Improving a Designed Minibinder Against a Pyridoxamine 5'-Phosphate Oxidase N-Terminal Domain-Containing Protein

The target is an archaeal protein containing a pyridoxamine 5'-phosphate oxidase N-terminal domain. The binder is a 66-residue minibinder made of three helices. Nothing here comes from a laboratory: the structures are computed, and each effect is called from a structure prediction model's own judgment of the interface.

Target sequence: MIHSRLPSEVEEVLEGAMVAVLTAVNQRGEAVSHPMLPLYDREKGLLYFTSSILFSKKLNHIKRNPRVSVLISNRDYIRSRSYHVVQVKGEARVLDQDLSSGWQWLLPLWRKKEPYIDAFLKRRFALPLFWERAVIEVQPRKVAVWRGGDLDSEPELHVLGEKL
Starting binder sequence: MKSIDEILDEFLEQFFKTVKEVIKENEDSDDDSELKAEIYKKFEKIFKKYNSELLAYLFYFLIRML

In silico complex, binder last:
């Protein structure tokens, strides 16, 4: 496979980000931005989010138009050795075949970022809000990196994926 | 005096009630971001009442999960 991997420092930003702005296009062709918790699987090189099924409009937007952008830019919400601004352009899939458990394999990544997730998981009155979830899987295709957050500089560009 | 768990239960119960109300009141909404904005508006008064950094943090965390 000749698929490029992102530099380790960039992957550390993706792993350490506590918020990412996920932008998708709605049915009117408008960009709609959603601050979400990113979950980066470094082995797969894929970026994940989970969404309550009660907030399913963005899921329908993505099913209609899979092109998304993900921005990580807030220094205060990145737990990594180095700060970079990272923009991921890619294609998203909605994985909703098993709303009750199909997202639970992400829990190890989720718990590393937010140990309070267990407090939500033990509370029955939170159904279906917490336990009926779809997964948003983002395949990165083009990644722009502004090292140190220097927005006046030309970004590093990484073209990824198995686009043939 | 309320325990940490009791405070969390009250907050989460109120949050869930609010989310359900907003969803029902805004069935015609085009975007989840509009629903989140309405949730924030309803919780603004609650934050003033408690003036708690912990509850503000939990709200911000929960919003990112929706």
């Amino acid at each position: 496979m000749i698929h490029s991997r992102l530099p380790s420092e960039v992957e550390e930003v993706l792993e350490g980000a506590m918020v990412a702005v996920l932008t998708a296009v709605n049915q009117r062709g408008e960009a709609v931005s959603h601050p979400m918790l990113p979950l980066y699987d470094r082995e797969k090189g894929l970026l994940y989010f989970t969404s309550s099924i009660l907030f399913s409009k963005k899921l329908n937007h993505i099913k209609r138009n899979p092109r998304v952008s993900v921005l990580i830019s807030n220094r205060d919400y990145i737990r990594s050795r180095s700060y970079h601004v990272v923009q991921v352009k890619g294609e998203a899939r909605v994985l909703d075949q098993d709303l009750s458990s199909g997202w639970q394999w992400l829990l190890p990544l989720w718990r590393k970022k937010e140990p309070y997730i267990d407090a939500f998981l033990k509370r029955r009155f939170a159904l279906p809000l917490f336990w009926e979830r779809a997964v948003i899987e983002v395949q990165p295709r083009k990644v722009a990196v502004w090292r140190g957050g220097d927005l006046d500089s030309e970004p590093e560009l990484h073209v990824l994926g198995e686009k043939l | 005096m309320k325990s940490i768990d009791e405070i969390l239960d009250e907050f989460l119960e109120q949050f869930f009630k609010t989310v359900k109300e907003v969803i029902k009141e805004n069935e015609d909404s085009d975007d989840d971001s509009e629903l989140k904005a309405e949730i924030y508006k309803k919780f603004e008064k609650i934050f003033k009442k408690y003036n708690s950094e912990l509850l503000a943090y939990l709200f911000y965390f929960l919003i990112r999960m929706l």

The binder's helix 1 lies along the target's R123 and a greasy stretch from F120 to L129. Its D5 and D9 form salt bridges with R123, while L12, F15 and F16 pack on the hydrophobic residues. The loop after helix 1 and the start of helix 2 carry acidic residues, D30, D31 and D32, which face the target's R28, N26, K57 and K58. L35 and I39 cover the target's F55. Helix 3 brings Y57, L58, F61, L62 and M65 to the target's E114, Y116, I117, F120 and F130, with Y60 on Y77 and R64 near M18, V19 and M36.

Each round changes one or two binder residues in the parent sequence, the best design so far. A change is carried forward only if the prediction improves.

1. The first round tests D30Q + Y60M. Predicted binding is unchanged, and the parent sequence stays. In the binder's loop, D30 forms a salt bridge with the target's R28; Q30 replaces it with a hydrogen bond and packs on the same arginine. In helix 3, Y60 loses its packing on the target's Y77, and M60 finds no steady partner. A polar side chain at position 30 can still engage R28, which may help offset the lost charge.

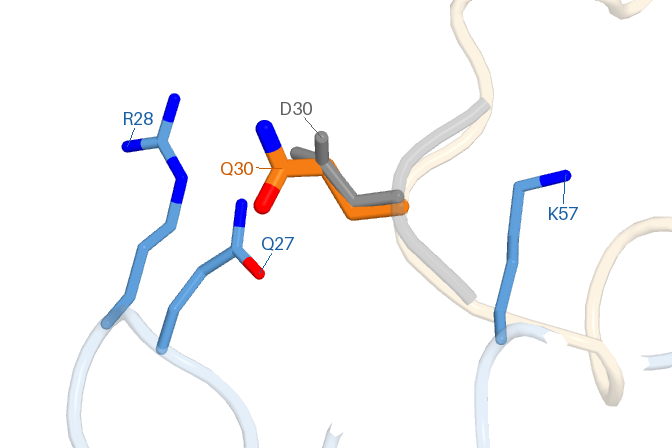
Close-up of D30Q, with the old side chain gray, the new one orange and the target's Q27, R28 and K57 blue. Here and below, any dashes link polar atoms that lie close in one sampled model; only those that persist from model to model count as bonds in the text.

2. Next comes D32P + A37L, both in helix 2. The pair is computed to be unfavorable, so neither change is kept. D32 packs on the target's F55 and K57, forms a salt bridge with K58 and hydrogen-bonds to the backbone of K57 and K58. P32 holds none of these contacts. Position 37 touches nothing steadily before or after. Proline's side chain has no charge to offer a lysine, a likely part of the loss, though this round cannot separate the two changes.

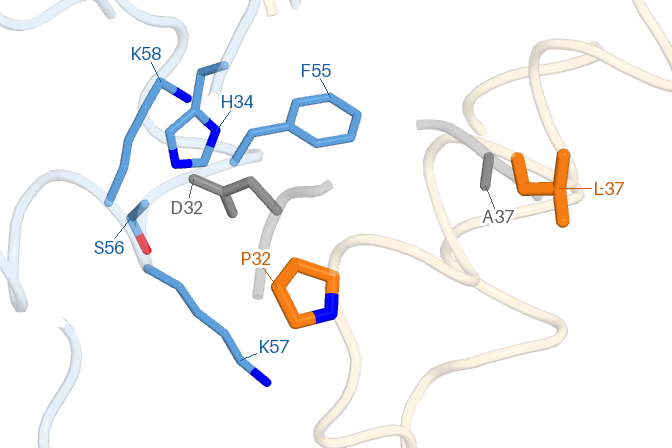
Close-up of D32P + A37L near the target's H34, F55, S56, K57 and K58.

3. D32P is now tried alone. Predicted affinity falls again, and the parent sequence keeps D32. This time P32 packs on the target's V32 and H34, but the salt bridge with K58 and the hydrogen bonds to the K57 and K58 backbone are gone. The new nonpolar contact apparently does not repay the lost charged and polar ones. With no second change present, the drop belongs to D32P itself.

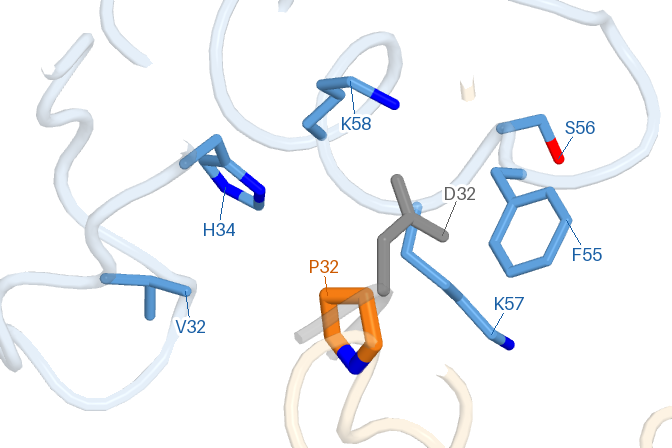
Close-up of D32P beside the target's V32, H34, F55, S56, K57 and K58.

4. This round pairs D30A with L58F. The modelled interaction is about as strong as before, and the parent sequence is retained. A30 gives up the salt bridge with the target's R28 and makes only marginal contact with K57. In helix 3, L58 packs on the target's Y116; F58 keeps that contact and adds F120. The larger aromatic surface may compensate for the missing charge, but the pair does not show what either change does alone.

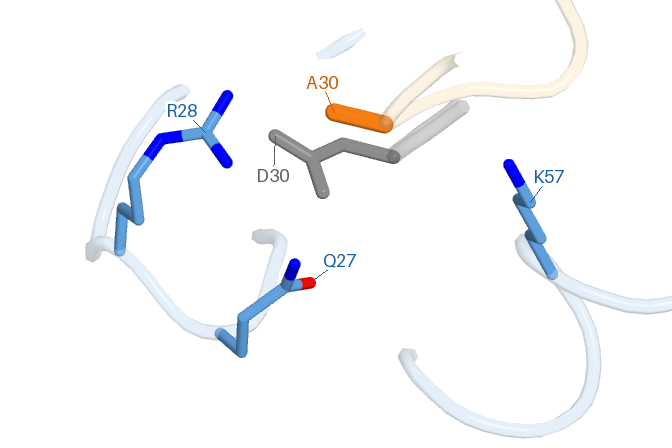
Close-up of D30A near the target's Q27, R28 and K57.

5. F61V changes a single residue in helix 3. It is predicted to boost binding, and V61 enters the parent sequence. F61 packs on the target's E114, I117 and F120. V61 keeps E114 and F120 but releases I117, while the binder's neighboring L54 gains packing on Y116. A smaller hydrophobic side chain may simply suit this space better than a bulky ring.

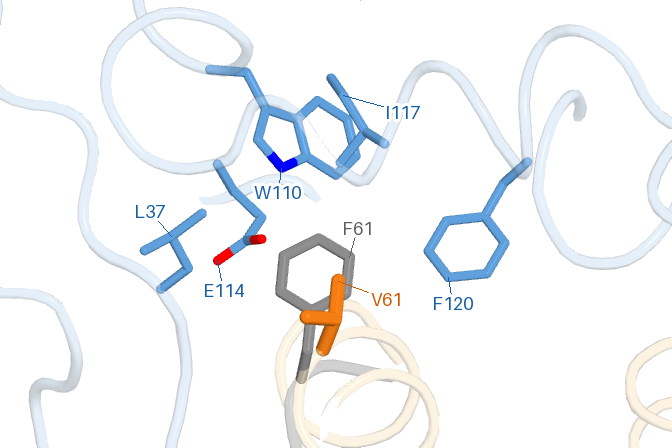
Close-up of F61V among the target's L37, W110, E114, I117 and F120.

6. F16H follows, in helix 1. Predicted binding does not move, so F16 remains. In the current parent sequence F16 packs on the target's L129; H16 packs on L127 and P128 instead. Histidine is more polar but still has a flat ring, which may be enough to hold a place on this hydrophobic stretch.

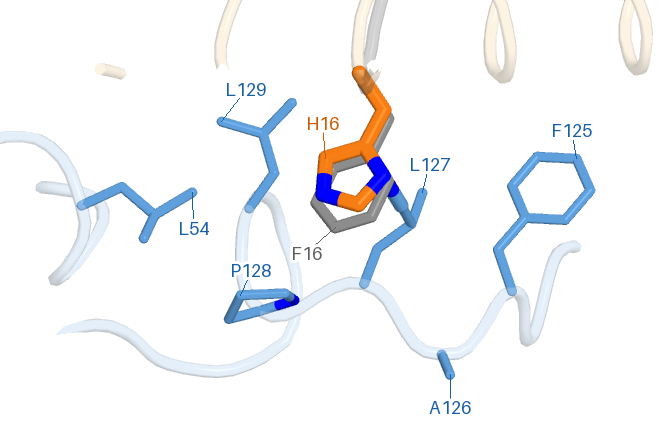
Close-up of F16H by the target's L54, F125, A126, L127, P128 and L129.

7. R64S + M65L alters the end of helix 3. The modelled interaction gets weaker, and both changes are dropped. R64 has a salt bridge with the target's E114, a hydrogen bond to the backbone of M18 and packing on V19 and M36; S64 keeps only M36 and the backbone pairing with L37. M65 packs on W110, F130 and R133, whereas L65 packs on W110 and L37. Serine is short and uncharged, so it cannot replace arginine's reach or charge, but the share due to each change is unknown.

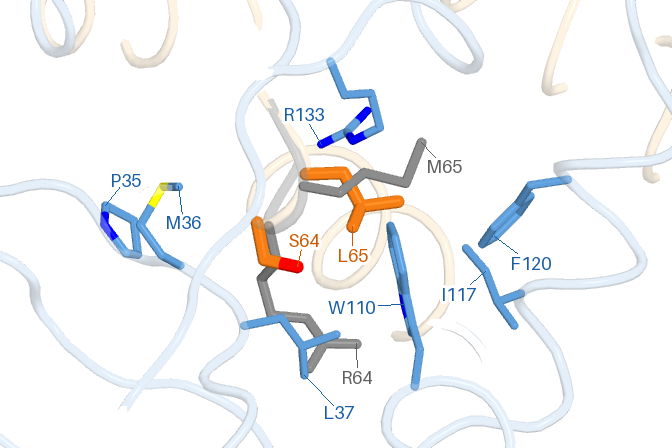
Close-up of R64S + M65L facing the target's P35, M36, L37, W110, I117, F120 and R133.

8. E27D shortens an acidic side chain in the loop after helix 1. Predicted affinity holds level, and E27 stays. Both residues only graze the target's K57. The charge is the same and the contact is slight, so little change is expected.

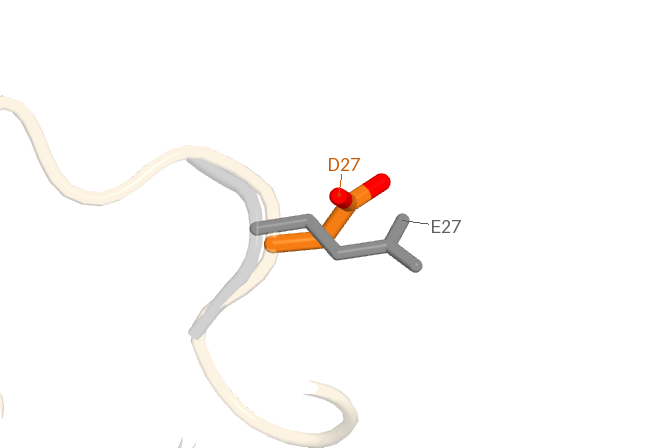
Close-up of E27D, where no target residue is near enough to be drawn.

9. E27H tests the same position with a different kind of side chain. Again the prediction is essentially flat, and the parent sequence is untouched. H27 makes the same faint contact with the target's K57, while L62 elsewhere gains packing on F130. Position 27 probably sits too far out for its chemistry to matter much.

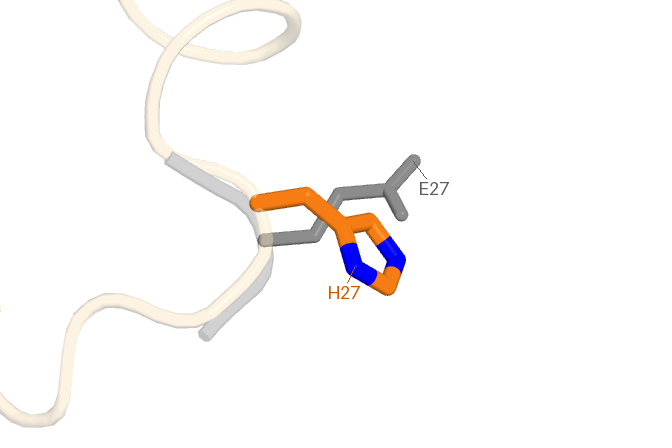
Close-up of E27H, again with no target residue near enough to be drawn.

10. D30E + V61I combines a loop change with one in helix 3. Predicted binding is neither better nor worse, so D30 and V61 remain. E30 preserves the salt bridge with the target's R28, the hydrogen bond to Q27 and the backbone hydrogen bond to H61. I61 packs on E114, Y116 and F120, yet the binder's L54 and L58 both lose their packing on Y116. Both changes conserve side-chain character, which fits the level result.

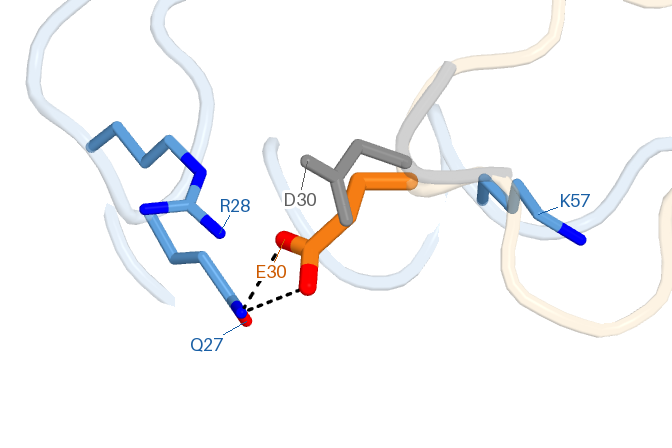
Close-up of D30E near the target's Q27, R28 and K57.

11. D9A + S29L comes next. It is computed to be neutral, and the parent sequence continues as it was. A9 loses the salt bridge with the target's R123 but still packs on it. L29 keeps the hydrogen bond that the binder's backbone makes to K57. D5 can still offer R123 a negative charge, which may cushion the loss at position 9.

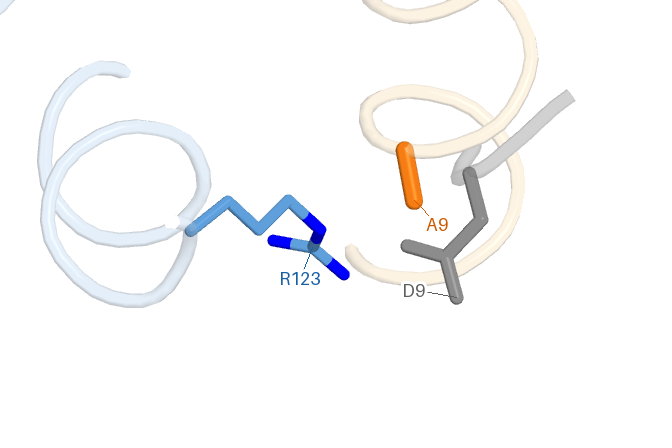
Close-up of D9A beside the target's R123.

12. D31F + D32L replaces two neighboring acids with hydrophobic residues. Predicted binding is sharply reduced, and both acids are retained. D31 hydrogen-bonds to the target's N26 and packs on V32, despite lying near the like-charged E30; D32 holds K58 and the nearby backbone. With the changes, the model no longer settles on a trustworthy placement, so no new contacts can be read. Losing two negative charges beside lysines is a plausible cause, but the pair leaves their shares unresolved.

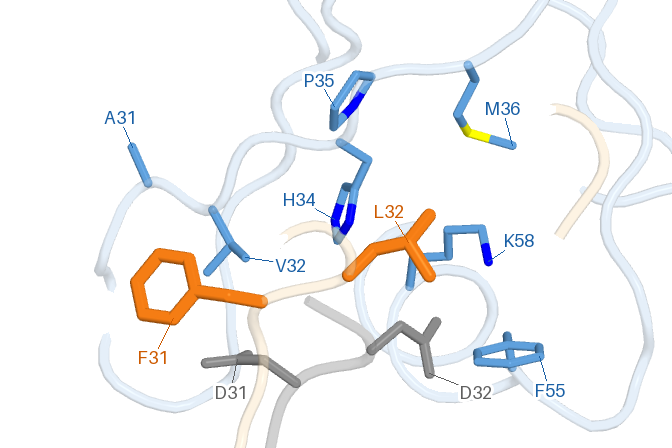
Close-up of D31F + D32L near the target's A31, V32, H34, P35, M36, F55 and K58.

13. I4F + Y60H changes helix 1 and helix 3 together. The pair is computed to be favorable, and F4 and H60 join the parent sequence. Neither new residue has a steady target contact, and H60 gives up Y60's packing on the target's Y77. Elsewhere L62 gains F130 and M65 gains I117, while R64 loses its salt bridge with E114 and its bond to the M18 backbone. These mixed contacts do not explain the gain, nor say which change earns it.

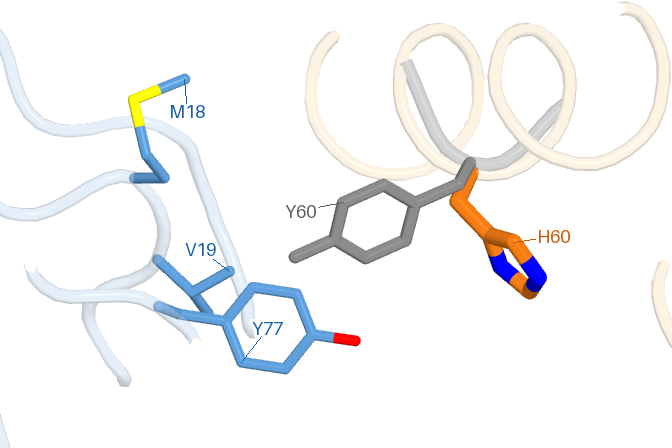
Close-up of Y60H near the target's M18, V19 and Y77.

14. Y57I + V61N changes two helix 3 residues that face the target's E114. Predicted affinity falls steeply, and Y57 and V61 are kept. Y57 both packs on E114 and hydrogen-bonds to it; I57 has no steady contact. N61 forms a hydrogen bond to E114 but loses V61's packing on F120. Placing a polar side chain against a hydrophobic patch, while removing a polar group near E114, may explain the drop, though the two effects cannot be separated.

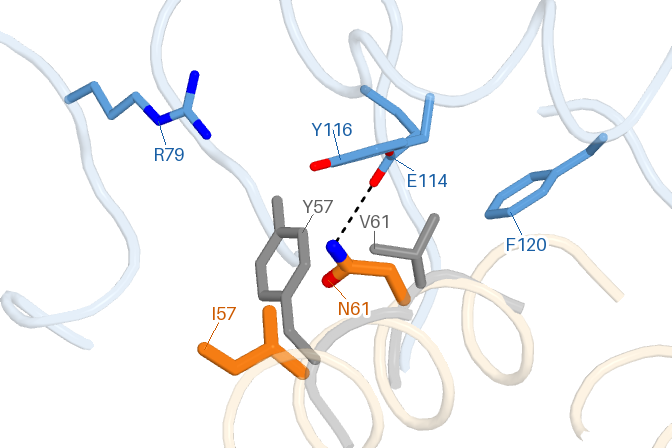
Close-up of Y57I + V61N around the target's R79, E114, Y116 and F120.

15. R64T returns to the end of helix 3. Predicted binding stays where it was, and R64 remains. In the present parent sequence R64 packs on the target's V19 and M36 but no longer has its salt bridge with E114. T64 keeps M36 and pairs through its backbone with L37, while H60 picks up Y77 and M65 picks up F130. With no salt bridge left to lose, a shorter side chain may cost less here.

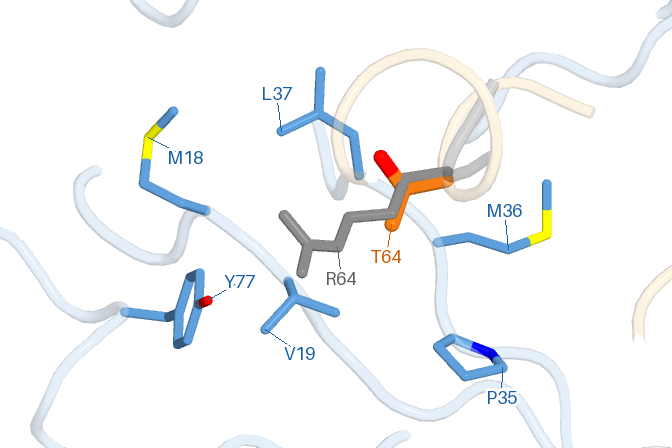
Close-up of R64T among the target's M18, V19, P35, M36, L37 and Y77.

16. I23L + D30E changes the end of helix 1 and the following loop. The modelled interaction gets stronger, and both residues are carried forward. I23 only brushes the target's L54, whereas L23 packs on L54 and F55. E30 retains the salt bridge with R28 and the backbone hydrogen bond to H61, but loses the bond to Q27 and comes close to the target's like-charged E30. The added hydrophobic contact at position 23 is a reasonable explanation, though not an isolated one.

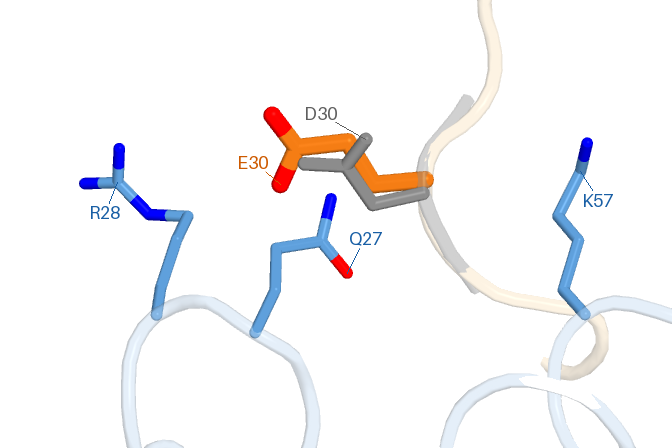
Close-up of D30E by the target's Q27, R28 and K57.

17. D5L tests one acid near the start of helix 1. It is predicted to diminish binding, so D5 stays. D5 has a salt bridge with the target's R123; L5 has no steady contact, and L8 also loses its packing on that arginine. A leucine cannot pair with a positive charge, which probably contributes even though D9 is still present.

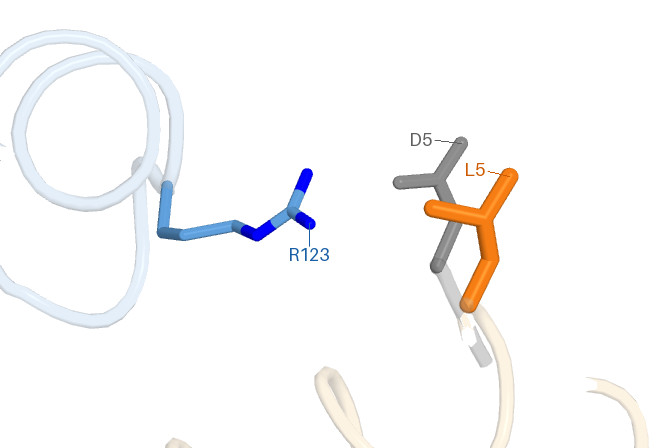
Close-up of D5L beside the target's R123.

The overall best is the parent sequence from round 16, carrying I4F, I23L, D30E, Y60H and F61V. Its predicted binding is far better than that of the starting design.

Final binder sequence: MKSFDEILDEFLEQFFKTVKEVLKENEDSEDDSELKAEIYKKFEKIFKKYNSELLAYLFHVLIRML

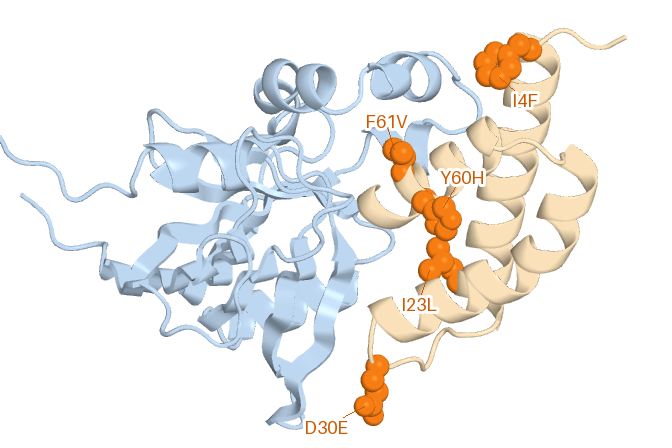
The whole final complex, with the target pale blue, the binder pale orange and the side chains that differ from the start shown as orange spheres.

What does this target want from a binder? The predictions favor acids where it is basic. D32, beside K57 and K58, is the clearest case: proline alone weakens the prediction, and leucine together with D31F weakens it severely. D5 is worth keeping against R123, while D9 looks more forgiving, at least when changed along with S29. Position 30 accepts several side chains near R28, and glutamate's own contribution remains unresolved.

Against the hydrophobic surface, the predictions favor fitted nonpolar side chains. At position 61, valine does better than phenylalanine; isoleucine shows no further gain in its pair, and asparagine appears only in a pair that fares very badly. Leucine at 23 is promising beside L54 and F55, but was tested only with D30E. Y57 is best kept near E114, with the caution that its loss was never tested alone.

Some positions leave room. F16 tolerates histidine, E27 tolerates aspartate or histidine, and R64 tolerates threonine in the later parent sequence. The gain from I4F + Y60H stays unexplained, so it offers no general rule. Above all, avoid trading the acids at 5 and 32 for nonpolar residues: in these predictions, new greasy contact does not make up for lost charge.